# A nanobody against a Paenibacillus DUF2187 protein

Let us begin with the surface this nanobody covered. The target was a DUF2187 domain-containing protein from Paenibacillus, and the patch was mostly beta strand: a run of alanine, valine, proline, isoleucine and phenylalanine, with tryptophan, histidine and glutamate side chains nearby. Every structure and outcome you will meet here was computed rather than measured.

Target sequence: MYIFKGDVVRTRSGETGEITATWGVARAHAELRQDSDGRAVPIFQTEIVEVIRRGEPAKSKGRRHKA

Starting nanobody: QVQLQESGGGLEQPGGSLRLSCATSGVGFRILFMGWYRQAPGKQRELVATFASDGDAFYADFVEGRFTISRDNAKNTVYLQMNGLRPEDTAVYYCHARLPSLLTGPISNYWGQGTQVTVSS

A model of the two together, with the target as the first chain:
Amino acid sequence: MYIFKGDVVRTRSGETGEITATWGVARAHAELRQDSDGRAVPIFQTEIVEVIRRGEPAKSKGRRHKA
Amino acid sequence: QVQLQESGGGLEQPGGSLRLSCATSGVGFRILFMGWYRQAPGKQRELVATFASDGDAFYADFVEGRFTISRDNAKNTVYLQMNGLRPEDTAVYYCHARLPSLLTGPISNYWGQGTQVTVSS
């Protein structure tokens, strides 16, 4: 299962929210902005059990420089 | 019961240094992420740095080069070495831990009470 920024996901613990970043070796980690309180927390991508909705392609001001 | 205890905040001059510590207690299993967030008045709490159980560290873009996160697994303690402090680093710094959901029910994220860091001339 591939996870991209903007995806809305559900974790094994029942958390839902938007993926705002991915990082780490083999992109093993992500930042989840929790729907419940709007706080962004780090997660392992293996905690994700469902992609509720794919994000739309990001409108960027330029090419990504950090990926 | 998981508890997080922060220490090391204080008042510094621009360019100065502080070292924050966060010890956990009540945890007998793997912590998935442990690290630091900060919140300035009128702003959202934002990730500063976090250390994953797989050994990777992450730093927010605004931190790169000035702060270093480290972990002492034997003590279940994480440190944030803050060098080159700037006035915009002024905030309450919160320790954060993420635990496996199967061990703690639906609550996976734990927060300390915060330690104030103030950088002023």
């Amino acid at each position: 299962m591939y996870i991209f920024k903007g995806d809305v996901v559900r974790t094994r613990s029942g958390e839902t929210g938007e993926i705002t970043a991915t990082w780490g070796v083999a992109r093993a980690h992500a930042e989840l902005r929790q729907d419940s309180d709007g706080r962004a927390v780090p997660i392992f991508q293996t905690e994700i059990v469902e992609v509720i909705r794919r994000g739309e392609p990001a409108k960027s001001k330029g090419r990504r420089h950090k990926a | 019961q998981v508890q997080l205890q922060e220490s090391g905040g204080g008042l510094e001059q621009p360019g100065g240094s502080l070292r924050l510590s966060c010890a956990t207690s009540g945890v007998g299993f793997r912590i998935l992420f442990m690290g630091w967030y900060r919140q300035a008045p009128g702003k959202q709490r934002e990730l500063v740095a976090t250390f994953a159980s797989d050994g990777d560290a992450f730093y927010a873009d605004f931190v790169e080069g000035r702060f270093t996160i480290s972990r002492d697994n034997a003590k279940n303690t994480v440190y944030l070495q803050m060098n080159g402090l700037r006035p915009e680093d002024t905030a309450v710094y919160y320790c954060h831990a993420r635990l496996p959901s199967l061990l703690t029910g639906p609550i996976s994220n734990y927060w300390g009470q915060g330690t104030q860091v103030t950088v002023s001339s």

Numbering runs sequentially along each chain, without an antibody scheme. Mutations were always in the binder, and each mutant was built on the running best and compared with it.

## CDR1 and the hydrophobic strand

The first mutant was F33D+S108P. In CDR1, Phe33 lay against target His29, Pro42, Ile43 and Phe44, while Ser108 in CDR3 grazed target Ser13 and Glu15. The pair was predicted to be strongly deleterious, and no reliable complex emerged. Burying a carboxylate against nonpolar side chains was probably costly, though proline might also have distorted CDR3.

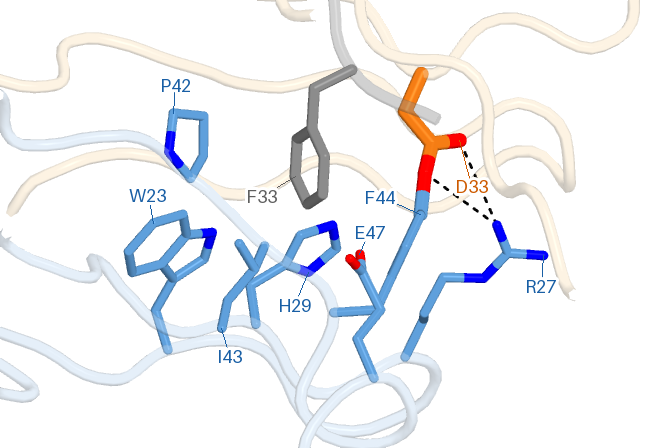
F33D is shown with the old side chain in gray, the new one in orange, and target residues including His29, Pro42 and Phe44 in blue. These views use one predicted model apiece and draw its polar contacts as dashes; the text follows the consensus of the predictions, so the two can differ.

F33L+P106T offered that same patch a leucine and replaced Pro106 of CDR3, which brushed target Ser13. It came out far behind in the prediction, without a dependable placement. Leucine kept the hydrophobic character, so the flat ring itself may have mattered.

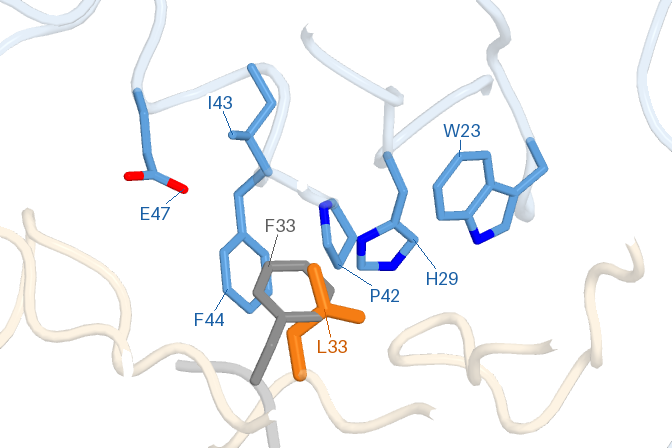
F33L is shown with target His29, Pro42, Ile43 and Phe44.

F33M+S108Y put flexible methionine in the ring's place and tyrosine at the light contact with target Ser13 and Glu15. By the model, this mutant was much less likely to bind. Its position was unresolved; perhaps methionine could not reproduce a ring's broad, rigid face.

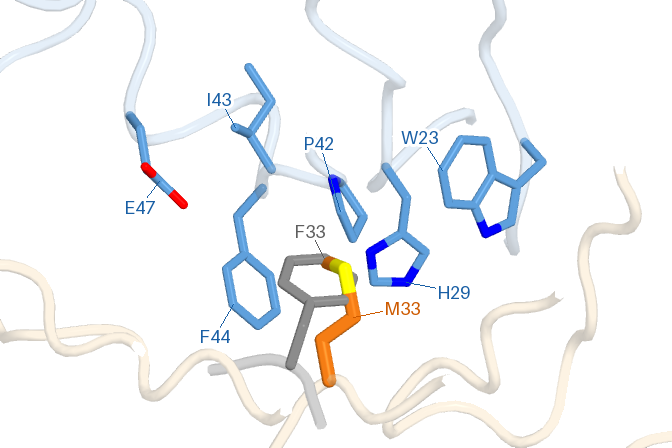
F33M appears among target Trp23, His29, Pro42 and Phe44.

## Polar contacts and neighboring rings

D54G+N109I changed Asp54 in CDR2, which hydrogen-bonded to target His29 and touched target Phe44, and Asn109 in CDR3, which hydrogen-bonded to target Glu15 and rested on target Val41. The result was far inferior by the score, with no trustworthy pose. Neither new side chain could make hydrogen bonds, a plausible cause.

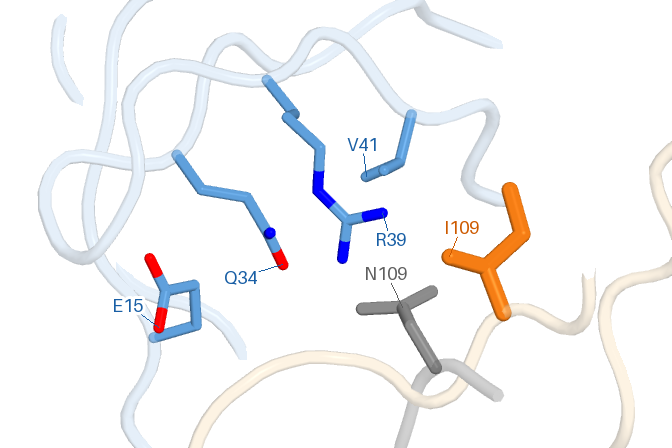
N109I is drawn with target Glu15, Gln34, Arg39 and Val41.

F33L+R98W paired leucine at the Phe33 patch with a change to Arg98 in CDR3, which formed salt bridges with target Glu15 and Glu47 and leaned on target Ile43. The prediction put it far behind and could not settle on a complex. Losing the positive charge probably compounded the loss of the ring.

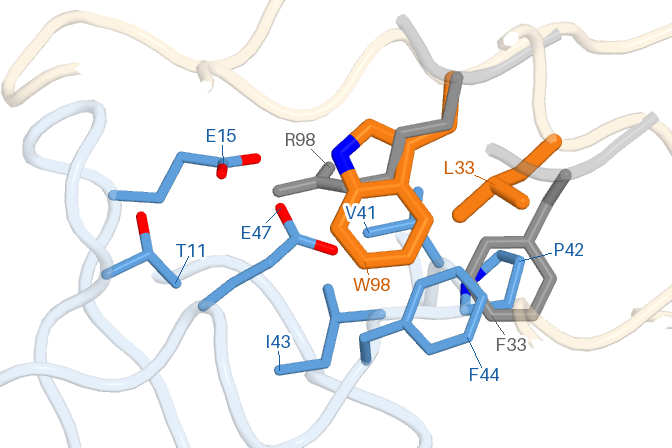
R98W and F33L are laid onto the earlier pose, near target Glu15, Ile43 and Glu47.

L32F+F33W enlarged both Phe33 and its neighbor Leu32, which touched target Phe44. This was inferior by the score. Phe32 kept that contact, and Trp33 added target Trp23 to the old ring's partners. Binder Asp56 gained a hydrogen bond to target His29, while binder Ala52 lost contact with that histidine. The larger ring may have crowded the site.

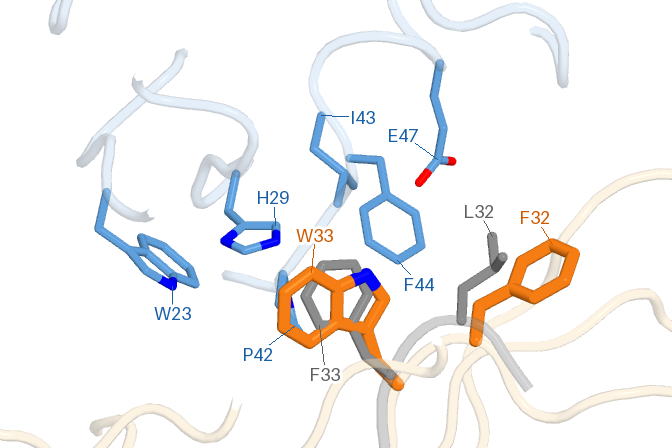
F33W and L32F appear with target Trp23, His29 and Phe44.

F33W+T50S combined the same tryptophan with a trimming of Thr50, a CDR2 residue resting on target Pro42. It came out behind in the prediction. Ser50 scarcely reached the proline, although binder Trp111 picked up target Arg39. Again Trp33 reached target Trp23 and binder Ala52 lost target His29, suggesting that the extra bulk disturbed the fit.

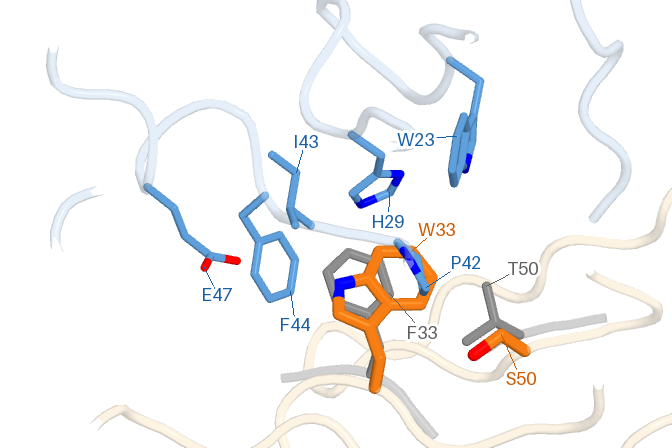
F33W and T50S are shown beside target Trp23, His29 and Pro42.

A52T+R98L enlarged Ala52, which sat against target His29, and replaced the arginine bridging target Glu15 and Glu47. The model judged binding much less likely and gave no reliable arrangement. Leucine presumably left those acids without a partner, though threonine may have contributed.

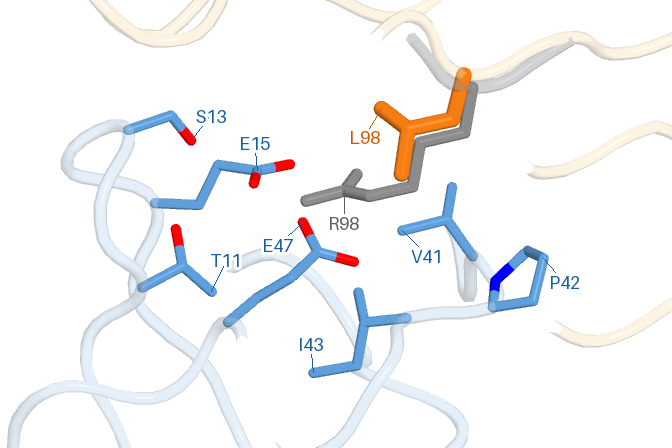
R98L is overlaid on the earlier pose, with target Glu15, Ile43 and Glu47.

F33I+F58G changed two rings: Phe33 on the target's hydrophobic strand, and Phe58 of CDR2 on target Trp23. The predicted effect was severely deleterious. With no credible complex to inspect, we can only infer that too much aromatic surface was removed.

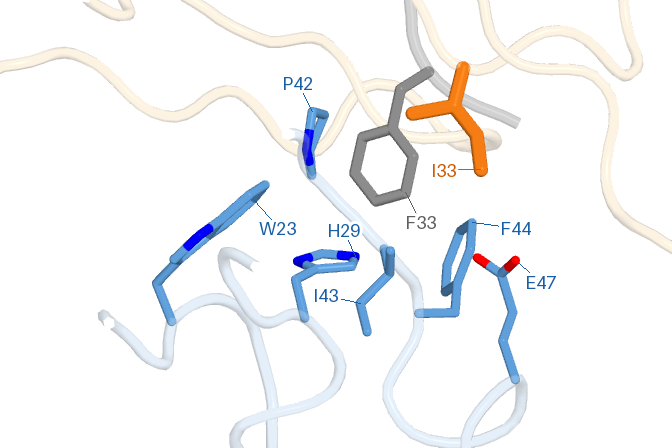
F33I is laid onto the earlier pose, among target His29, Pro42 and Phe44.

## CDR2 and the CDR3 rim

D56S+S108L altered Asp56, which lay against target His29, and Ser108, which skimmed target Ser13 and Glu15. This mutant was superior by the score and became the running best, carrying both mutations forward. Ser56 only grazed the histidine, and Leu108 had no persistent target contact. Elsewhere, binder Tyr37 reached target Pro42 and the backbone of binder Ile107 hydrogen-bonded to target Ser13, while binder Leu32 and Thr50 lost their packing. The interface may have resettled, but the contacts gave no clear explanation.

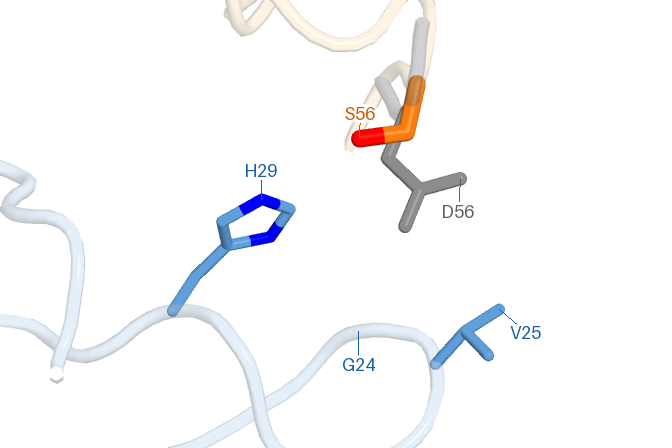
D56S is drawn beside target Gly24, Val25 and His29.

F58N+P106A replaced the ring on target Trp23 and the proline brushing target Ser13. It was predicted to be about neutral, so the running best stood. Asn58 still met the tryptophan and added a hydrogen bond to target His29; Ala106 made no lasting contact. Binder Leu32 and Thr50 regained their packing, but Ile107 lost its backbone bond. These changes may have cancelled out, and position 58 apparently did not require a ring.

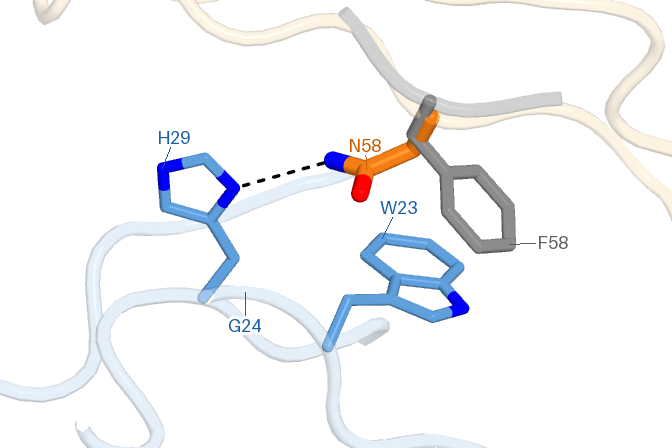
F58N appears with target Trp23, Gly24 and His29.

In L32I+N109I, the outgoing Leu32 only brushed target Phe44, while Asn109 now hydrogen-bonded to target Gln34 and still touched target Val41. The mutant fell far behind in the prediction, its placement uncertain. Both mutants containing N109I had now fared badly, suggesting a need for a polar side chain there, though neither isolated it.

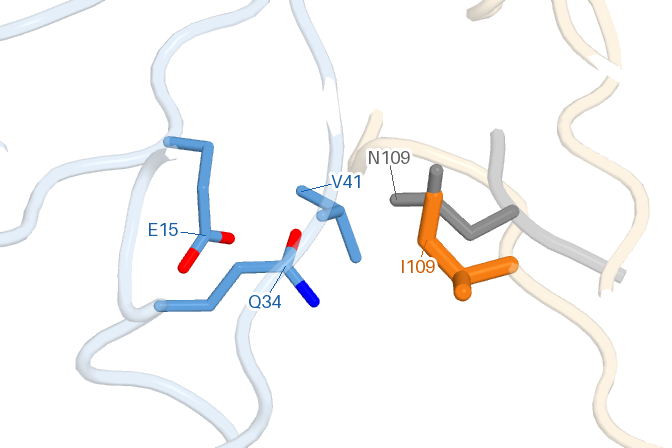
N109I is shown near target Glu15, Gln34 and Val41.

F58H+P100Q changed Phe58, on target Trp23, and Pro100 in CDR3, which had no regular target contact. By the model it was more likely to bind, and both mutations joined the running best. His58 stayed on the tryptophan, and Gln100 found no steady partner. Binder Thr50 and His96 gained contacts with target Pro42 and Val41, respectively; binder Asp54 lost target Phe44, and binder Ile107 lost its bond to target Ser13. Closer seating on the strand was one possible reason, but neither mutation could be credited alone.

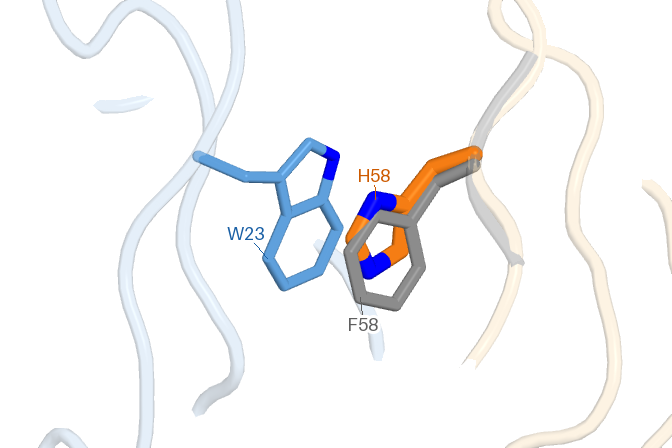
F58H is drawn with target Trp23.

## The glutamate pair and the adjoining strand

S53G+R98Y changed Ser53, lightly touching target Phe44 from CDR2, and the arginine between target Glu15 and Glu47. It was markedly inferior by the score, and no convincing complex formed. Tyrosine's hydroxyl was probably no substitute for a charge.

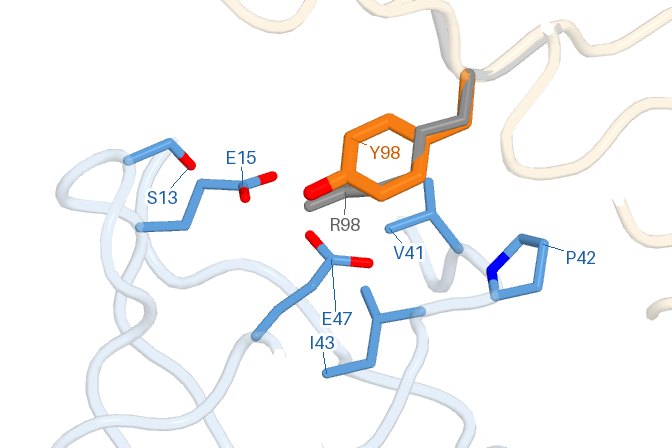
R98Y is overlaid on the earlier pose, beside target Glu15, Ile43 and Glu47.

S56R+R98K put arginine where Ser56 grazed target His29, and lysine where Arg98 bridged the target glutamates. The pair was predicted to be strongly deleterious. Lys98 kept the salt bridge to target Glu47 and hydrogen-bonded to the backbone of target Pro42, but lost target Glu15 and Ile43. Arg56 rested on the histidine, binder Asn109 switched from target Glu15 to Gln34, and binder Thr50 left the proline. Charge alone seemed unable to replace arginine's broad, forked tip, although Arg56 could have shared the blame.

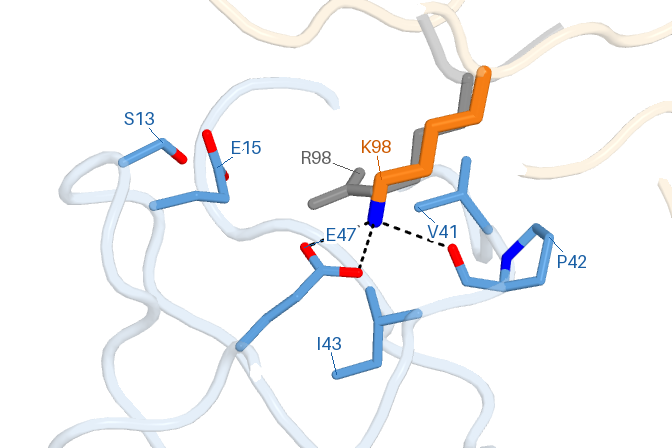
R98K appears among target Glu15, Pro42 and Glu47.

F33I+R98L placed aliphatic side chains where the ring had covered the target's strand and the arginine had met its acids. This came out far behind in the prediction. No pose could be trusted, as in the earlier mutants carrying either mutation, probably because both ring packing and salt bridges were gone.

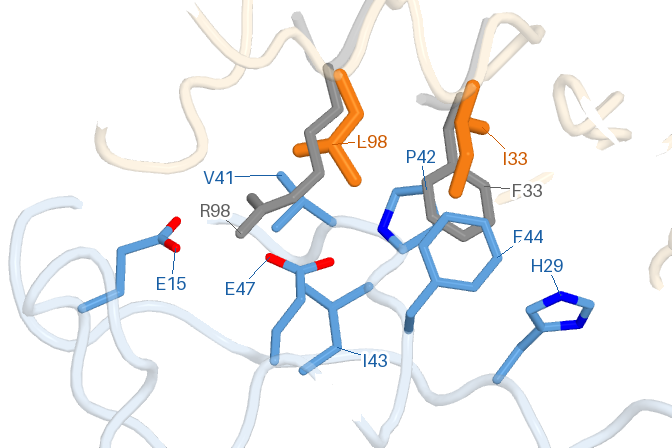
F33I and R98L are laid onto the earlier pose, with target Glu15, Pro42, Phe44 and Glu47.

F33Y+S53A added a hydroxyl to the ring lying on target His29, Pro42, Ile43 and Phe44, and removed one from the serine grazing that same Phe44. It was predicted to be beneficial and became the running best. Tyr33 kept the ring's contacts while hydrogen-bonding to target His29 and the backbone of target Ile43 and Phe44. Binder Ala53 and Asp54 settled against target Phe44 as binder Ala52 left it, and binder Ser56 hydrogen-bonded to target His29. Tyrosine plausibly satisfied polar groups while preserving the fit, though alanine may also have helped.

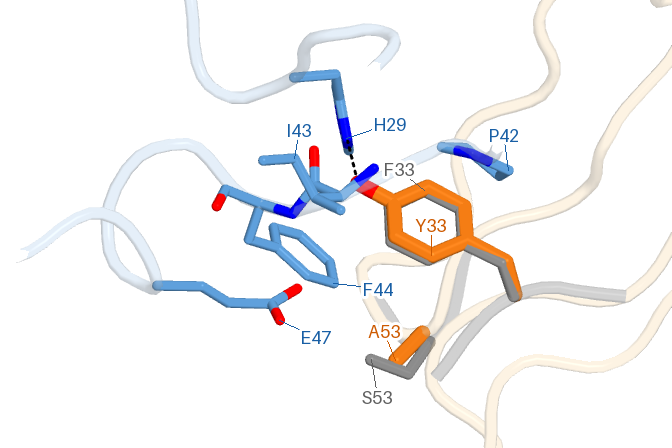
F33Y and S53A are shown with target His29, Pro42, Ile43 and Phe44.

## The whole interface

That mutant was the overall best, carrying F33Y+S53A+D56S+F58H+P100Q+S108L. It was far superior to the start by the score, and its interface was predicted with confidence.

Final nanobody: QVQLQESGGGLEQPGGSLRLSCATSGVGFRILYMGWYRQAPGKQRELVATFAADGSAHYADFVEGRFTISRDNAKNTVYLQMNGLRPEDTAVYYCHARLQSLLTGPILNYWGQGTQVTVSS

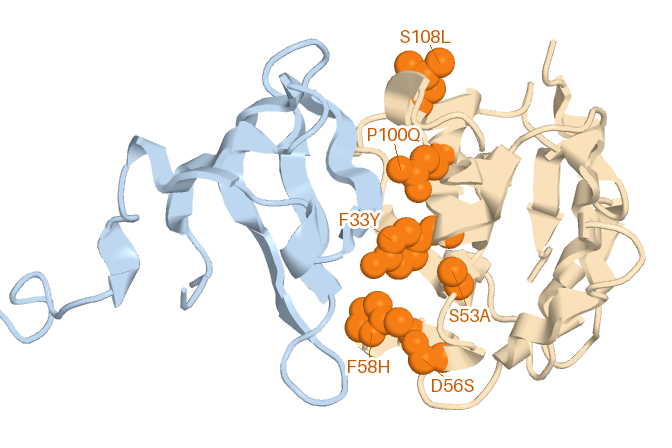
The final complex is shown with the target in pale blue, the binder in pale orange, and side chains that differ from the start as orange spheres.

So what did this target want? Since mutations came in pairs, these lessons remain inferences. The predictions favored a single aromatic ring at binder position 33, preferably tyrosine, to cover the hydrophobic strand and bond to its backbone. They favored arginine at 98, spanning target Glu15 and Glu47, and retention of the binder's hydrogen-bonding Asn109 and possibly Asp54. Around those, the best design had small side chains at 53 and 56, and histidine at 58 against target Trp23.

The changes to avoid, by the model, were an aliphatic, acidic or oversized residue at 33, isoleucine at 109, and every tested replacement for Arg98, even lysine.